Editing a minibinder against a plant leucine-rich repeat protein

The target is a disease resistance R13L4/SHOC-2-like LRR domain-containing protein from Phaseoleae, possibly just one domain of it.

Target sequence: MPKGIEKLTELRVLKGFVIGSSTKTPCKISDLENLKKLEQLNIYIESEDAFQYDEFESLKELSALKHLKISWGVSTANYDVKISLPSNLEKLHLERFPRQNIPRWLKPDMLPLSLKELNISGGKLNNMDHGEIYSKLLWFKILRLKYLKHLNVDPTNLRKLFPSLWYIEIKHVLNYPHFEWRIGED

Starting binder sequence: MFYIRRDEEDGTFTMELKDGDDNLLIVVRIEDDPIELEFIDRGFDDDAFERFVDEILAYLAEREANQ

Modelled complex:
């Protein structure tokens, strides 16, 4: 544990934060809870030990966080992981996400109202079905899906699943080497 | 063994923690705003990190006093 990081209360950007390490200086998300000015956090998950229970529930304490990137260094999915997204989050980037289906915490009714962009790059996701009733509620506006070789999508269906979208980018996804859509271009 | 390098050029302050082989472990960058920290490698112990944090805090205190 990097003792003393809680003292850097003026920190706005933190990168290279590795959790799930078993050796020298294991980090916990709860070590960051006093960083009330933190606006950007990039987390790398090195082992499944990081999914031991409440690690990701501490994210809710980062009240200034606007940009969150989570990168999975492991391929094993843990269905019991509870991720609590901060209420002012504007951008979420999931890199090498290990699940095949949209988890509960990523469903539209669970996303913070402030979220403007969702970026999913790499990993095992194979569908975007969230199981919610389609609605004209305003939620995130920008969807980016990249390097998802198992994801079977139809852009028309994506707009039905996420009716508030203004922009879609798809790159290196099954049957779509590149696709881009902006509201008003149809 | 761990050591701290600091450099200030054109209003940008950089502080680095390095090990005895000169490998970069942590970098902090401070311009007007924001303050950024990046962990590069986890080859530091708790004492080295605490000293690094104390040096950052000392710099910030000096900067505030010179405002």
């Amino acid at each position: 544990m990097p003792k003393g990081i809680e003292k850097l209360t003026e920190l706005r950007v933190l990168k290279g934060f590795v959790i799930g390490s078993s050796t020298k200086t294991p980090c916990k998300i709860s070590d960051l809870e006093n960083l009330k000015k933190l606006e950007q956090l990039n987390i790398y998950i090195e082992s499944e030990d990081a999914f031991q229970y409440d690690e990701f529930e501490s994210l809710k304490e980062l009240s200034a966080l606007k940009h969150l990137k989570i990168s999975w260094g492991v391929s094993t999915a843990n269905y019991d992981v509870k991720i609590s997204l901060p209420s002012n989050l504007e951008k979420l980037h999931l890199e090498r996400f290990p699940r095949q289906n949209i988890p509960r915490w990523l469903k539209p009714d669970m996303l913070p109202l402030s979220l403007k962009e969702l970026n999913i790059s790499g990993g095992k996701l194979n569908n975007m079905d969230h199981g919610e009733i389609y609605s004209k509620l305003l939620w995130f506006k920008i969807l980016r899906l990249k390097y998802l070789k198992h994801l079977n999508v139809d852009p028309t269906n994506l707009r039905k699943l996420f009716p508030s979208l203004w922009y879609i980018e798809i790159k290196h996804v099954l049957n779509y080497p590149h696709f881009e859509w902006r509201i008003g271009e149809d | 063994m761990f050591y701290i390098r600091r450099d200030e050029e054109d209003g940008t302050f950089t502080m680095e923690l390095k090990d005895g082989d000169d490998n970069l472990l942590i970098v902090v960058r401070i311009e007007d705003d924001p303050i950024e920290l990046e962990f590069i490698d986890r080859g530091f112990d708790d004492d080295a990190f605490e000293r690094f944090v104390d040096e950052i805090l000392a710099y910030l205190a000096e900067r505030e006093a010179n405002q």

All structures and binding effects described here come from computation, and none has been measured.

1. Does p.Phe49Glu improve recognition of the target compared with the starting binder, our first template? No, predicted recognition worsens greatly. Phe49, in the binder's first helix, rests against target Pro2, Lys3, Gly4 and Ile5. With glutamate there, the binder cannot be placed on the target with confidence, so the new contacts are unknown. A likely explanation is that a charged carboxylate, which prefers water, cannot replace a nonpolar ring against proline and isoleucine. The template keeps Phe49.

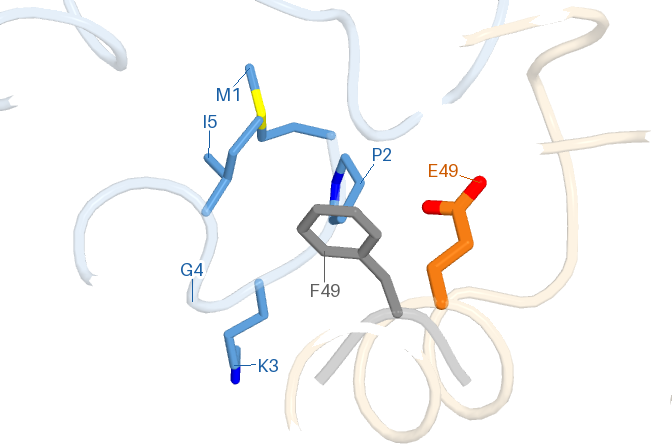
The p.Phe49Glu site, with the old side chain in gray, the new one in orange and target residues Met1 to Ile5 in blue. Each close-up shows one of several predicted models, with close polar atoms joined by dashes; the discussion ignores those that don't recur across predictions.

2. If we make p.Phe39Asn, do we lose affinity? Yes, predicted affinity falls. Phe39, on the binder's fourth strand, touches target Pro2, Ile5, Leu14, Gly16 and Phe17, and its backbone hydrogen-bonds to that of target Lys15. Asparagine keeps this bond and adds another to the backbone of target Gly16, but touches only Met1 and Gly16. Elsewhere, binder Asp46 gains a hydrogen bond to target Thr25, and binder Phe49 meets target Met1. These gains apparently do not repay the loss of a ring buried among hydrophobic side chains, and Phe39 stays.

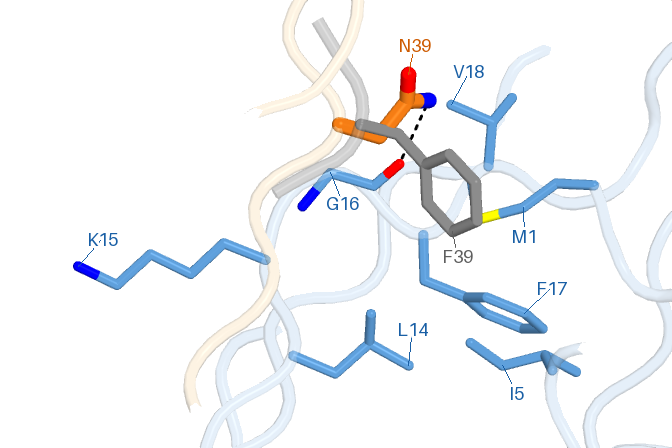
The p.Phe39Asn site with target Met1, Ile5 and Leu14 to Val18.

3. Does the variant carrying p.Leu37Phe and p.Phe49Trp bind more tightly than the template? No, it is predicted to bind far less tightly. On the fourth strand, Phe37 keeps the leucine's contacts with target Leu11 and Leu14 and its backbone bonds to Val13 and Lys15, and also reaches Leu8. In the helix, Trp49 hydrogen-bonds to the backbone of target Lys3 and still touches Ile5, but loses Pro2 and Gly4. Binder Glu50 also loses its packing against target Lys3, and binder Val53 loses target Gly4 and Lys7. The extra bulk may push the helix out of place, though neither edit can be blamed alone. Both are dropped.

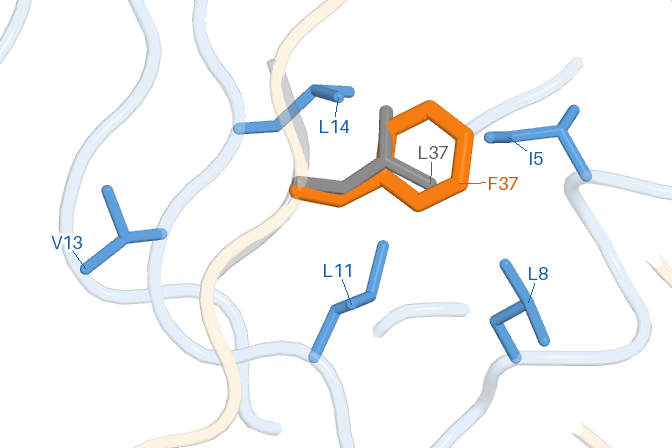
The p.Leu37Phe site with target Ile5, Leu8, Leu11, Val13 and Leu14.

4. Is p.Phe49Tyr affinity-enhancing, affinity-reducing or affinity-neutral? It is predicted to be affinity-reducing. Tyrosine adds only a hydroxyl to this helix residue, and it makes a hydrogen bond to the backbone of target Ile5. However, of the phenylalanine's packing partners on the target, only Pro2 remains, and binder Val53 loses target Lys7. Satisfying the hydroxyl may move the ring off its seat, which suggests that the site values a close nonpolar fit above a hydrogen bond. The template is unchanged.

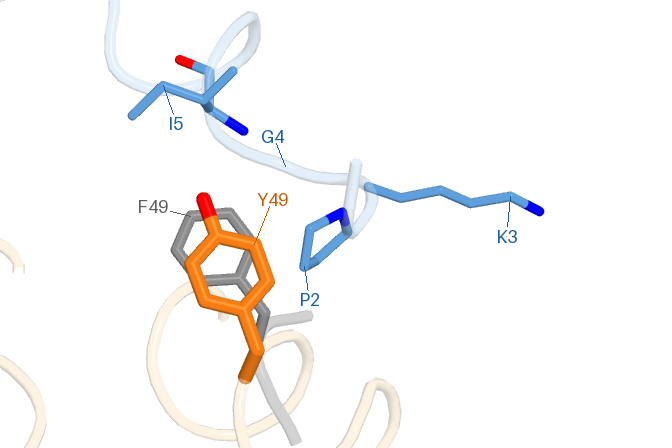
The p.Phe49Tyr site with target Pro2, Lys3, Gly4 and Ile5.

5. Does p.Arg42Tyr confer improved recognition of the target? Yes, predicted recognition improves. Position 42 lies in the binder loop after the fourth strand, where arginine simply leans against target Val18. Tyrosine keeps that contact, reaches target Cys27 and hydrogen-bonds to the backbone of target Gly16 and Val18. This stretch of the target offers both nonpolar surface and available backbone groups, and a rigid ring tipped with a hydroxyl seems able to use both. This design becomes the template.

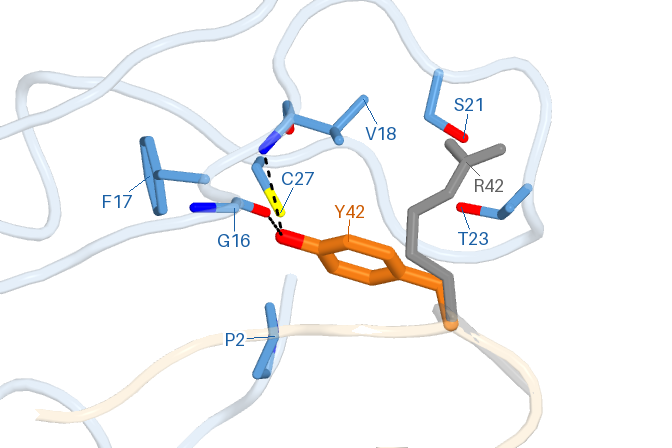
The p.Arg42Tyr site with nearby target residues, including Gly16, Phe17, Val18 and Cys27.

6. If we make p.Phe49Arg, do we lose affinity? Yes, predicted affinity falls steeply. The phenylalanine's snug contact with target Pro2 through Ile5 gives way to an arginine that only grazes Met1, Pro2 and Thr25. Binder Asp33 gains a salt bridge to target Arg12, and binder Leu37 gains contact with target Ile5, but these do not compensate. Since a positive charge fares as poorly as a negative one, the likely problem is the loss of the nonpolar ring, whatever the sign of the charge. Phe49 stays.

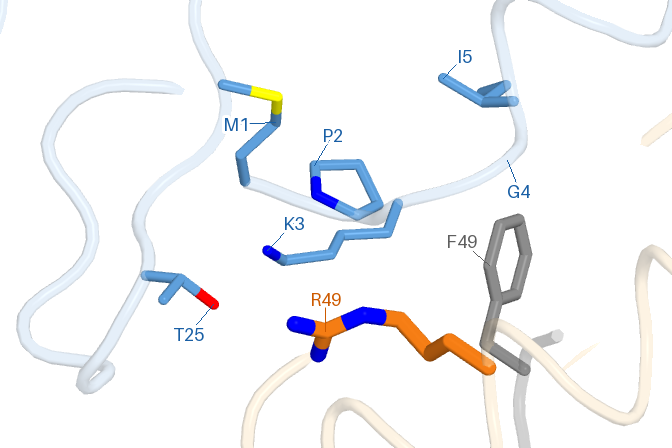
The p.Phe49Arg site with target Met1 to Ile5 and Thr25.

7. Does the p.Glu36Ile variant bind more tightly than the template? No, it is predicted to bind about as tightly. In the template, Glu36 on the fourth strand touches target Val13 and Lys15 and forms a salt bridge with the lysine. Isoleucine retains only the Val13 contact. The salt bridge may be worth little, as is common for ion pairs exposed to water, or isoleucine's preference for strands may offset its loss. With no clear gain, the template keeps Glu36.

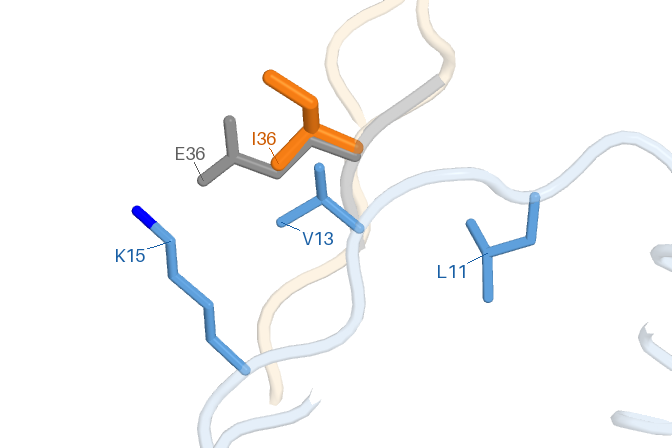
The p.Glu36Ile site with target Leu11, Val13 and Lys15.

8. Are p.Ile35Val and p.Glu50Leu together affinity-enhancing, affinity-reducing or affinity-neutral? The prediction is affinity-enhancing. On the fourth strand, Val35 does what isoleucine does, touching target Glu10 and Leu11 and pairing its backbone with Arg12 and Val13. In the helix, Glu50 only brushes target Lys3 and Lys7 in the current template, and Leu50 brushes these and Gly4. Such similar contacts do not explain the gain, and neither edit can be credited separately. Both enter the template.

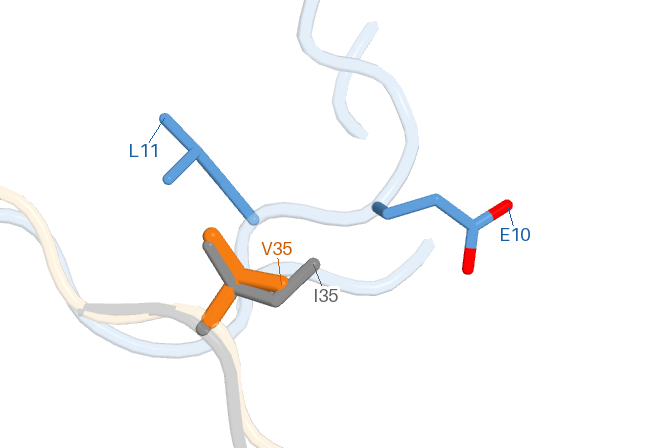
The p.Ile35Val site with target Glu10 and Leu11.

9. Do p.Asp46Ile and p.Phe49Gly together improve recognition of the target? No, predicted recognition is much worse. Helix position 46 has only a glancing contact with target Met1, whether it holds aspartate or isoleucine. Gly49 has no side chain to cover target Pro2 through Ile5, and it too merely skims Met1, which binder Phe39 and Val53 now contact. Glycine also tends to destabilize helices. The earlier results at position 49 make the missing ring the likelier cause, although this pair does not isolate it. Neither edit is kept.

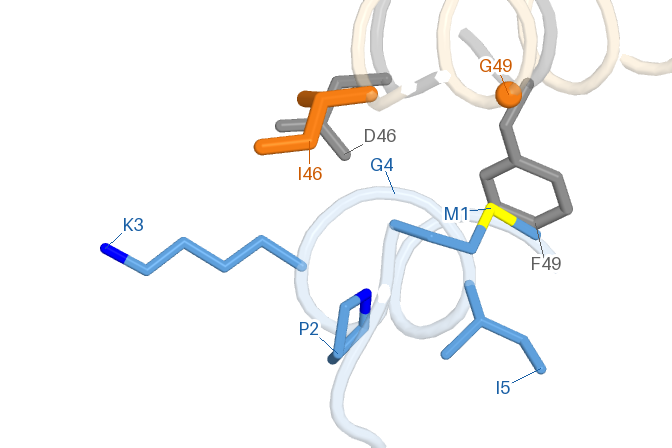
The p.Asp46Ile and p.Phe49Gly sites with target Met1 to Ile5.

10. If we make p.Tyr42Met, do we lose affinity? Yes, affinity is predicted to fall. Methionine in this binder loop touches target Pro2, giving up the tyrosine's packing against Val18 and Cys27 and its hydrogen bonds to the Gly16 and Val18 backbone. Methionine and arginine are both long and flexible, and both fare worse here than tyrosine. Reach or hydrophobicity alone therefore seems insufficient, and the ring with its hydroxyl probably matters. Tyr42 stays.

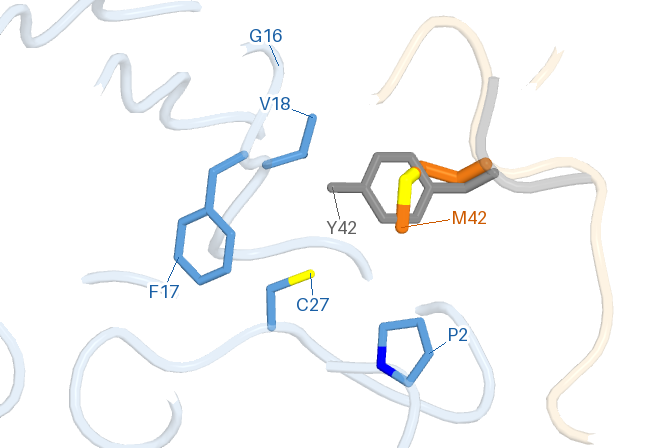
The p.Tyr42Met site with target Pro2, Gly16, Phe17, Val18 and Cys27.

11. Does the p.Arg6Gln variant bind more tightly than the template? No, predicted binding is about the same. Position 6 lies on the binder's first strand, and neither arginine nor glutamine makes a lasting contact with the target. Removing a positive charge away from the interface appears to matter little. The edit is not carried forward.

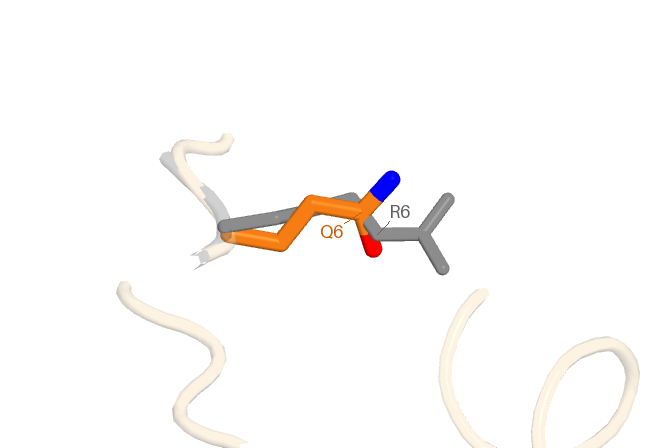
The p.Arg6Gln site, with no target residue close enough to be drawn.

12. Is the combination of p.Leu50Tyr and p.Ile56Trp affinity-enhancing, affinity-reducing or affinity-neutral? It is computed to be affinity-reducing. Both positions are in the binder's first helix. Tyr50 keeps the leucine's light touch on target Lys3 and Gly4 but misses Lys7, while Trp56 only grazes target Leu8, against which isoleucine sits firmly. Binder Phe49 also loses target Lys3, and binder Leu57 loses target Leu8, although binder Glu36 forms its salt bridge with target Lys15. The large rings may keep the helix from lying close, but their separate effects are unknown. Both edits are dropped.

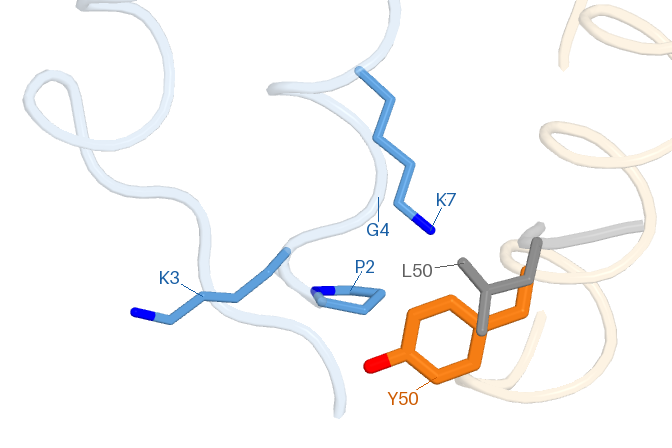
The p.Leu50Tyr site with target Pro2, Lys3, Gly4 and Lys7.

13. Does p.Pro34Asn confer improved recognition of the target? Yes, recognition is predicted to improve. At the start of the binder's fourth strand, proline lightly touches target Arg12, and asparagine lightly touches Arg12 and Val13. The clearer changes are next door, where binder Asp33 gains a backbone hydrogen bond with target Arg12 and binder Glu36 gains the salt bridge with target Lys15. That bridge also appears in the previous design, so it is unlikely to be the whole explanation. Proline restricts the backbone, and replacing it may let the end of the strand settle against the target. This design becomes the template.

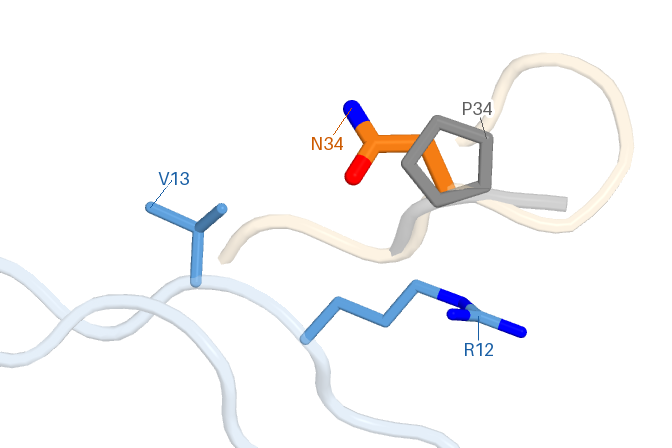
The p.Pro34Asn site with target Arg12 and Val13.

14. If we make p.Leu37Gln, do we lose affinity? Yes, modelled affinity falls. Like leucine, glutamine in the middle of the fourth strand touches target Leu14 and makes backbone hydrogen bonds with Val13 and Lys15, so the contacts alone do not explain the loss. One possibility is the cost of taking a polar amide out of water and placing it beside a hydrophobic side chain. The template keeps Leu37.

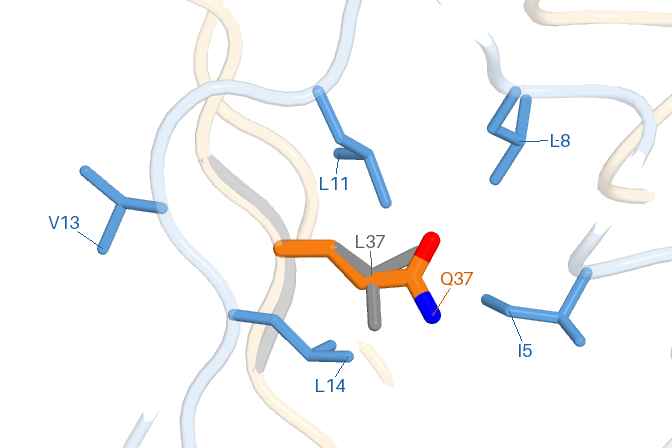
The p.Leu37Gln site with target Ile5, Leu8, Leu11, Val13 and Leu14.

15. Does the variant carrying p.Phe44Asn and p.Ile56Met bind more tightly than the template? No, it is predicted to bind less tightly. In the binder loop, Phe44 only skims target Pro2, whereas Asn44 hydrogen-bonds to target Thr25. In the helix, Met56 keeps the isoleucine's contact with target Leu8. Meanwhile, binder Tyr42 loses its hydrogen bonds to the backbone of target Gly16 and Val18, along with its packing against Val18. Phe44 may help hold the loop in the shape Tyr42 needs, although a contribution from Met56 cannot be excluded. Neither edit is kept.

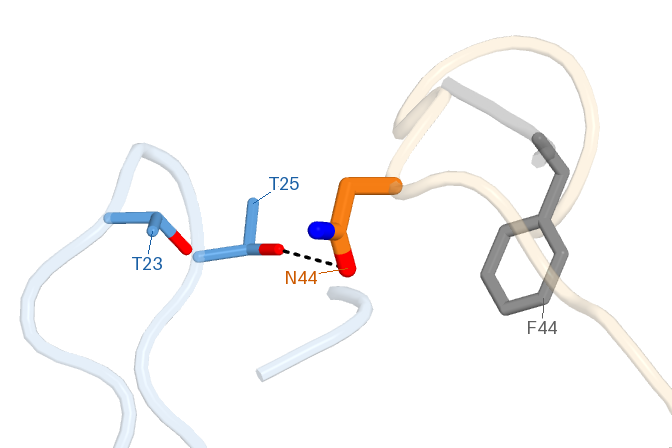
The p.Phe44Asn site with target Thr23 and Thr25, the old binder being laid onto the new pose.

The best design overall is design 13, which carries p.Pro34Asn, p.Ile35Val, p.Arg42Tyr and p.Glu50Leu. It is predicted to bind far better than the starting binder, and its interface is modelled with confidence.

Final binder sequence: MFYIRRDEEDGTFTMELKDGDDNLLIVVRIEDDNVELEFIDYGFDDDAFLRFVDEILAYLAEREANQ

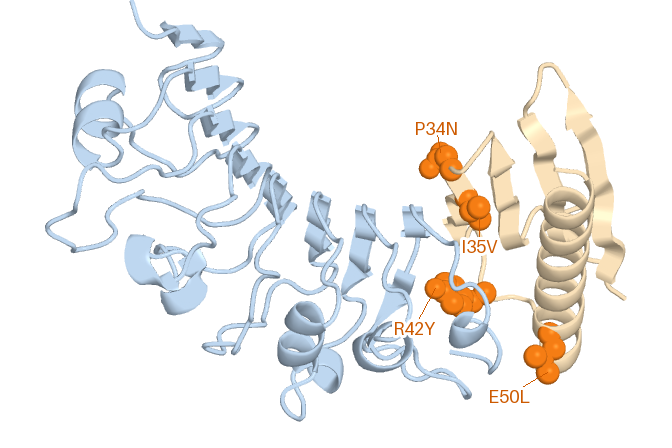
The whole final complex, with the target in pale blue, the binder in pale orange and the side chains that differ from the start as orange spheres.

What does this target want from a binder? The predictions favor a strand that pairs its backbone with target Arg12, Val13 and Lys15, through binder positions 35, 37 and 39. They favor nonpolar side chains there: valine at 35, leucine at 37 and phenylalanine at 39, whose ring meets target Ile5, Leu14 and Phe17. Asparagine is preferred to proline at 34, while position 36 accepts glutamate or isoleucine. In the following loop they favor tyrosine at 42, which combines packing against target Val18 and Cys27 with hydrogen bonds to the target backbone, perhaps supported by binder Phe44.

On the helix, the predictions favor phenylalanine at 49, against target Pro2 through Ile5, over every replacement tried, even tyrosine. Aliphatic side chains complete this face, with binder Val53, Ile56 and Leu57 gathered around target Leu8, Leu60 against target Glu10, and Leu50 at the margin. The predictions disfavor charge at 49, polar amides at 37 and 39, and the paired edits that add larger rings to the interface. They also caution against trading a well-seated nonpolar side chain for a new hydrogen bond.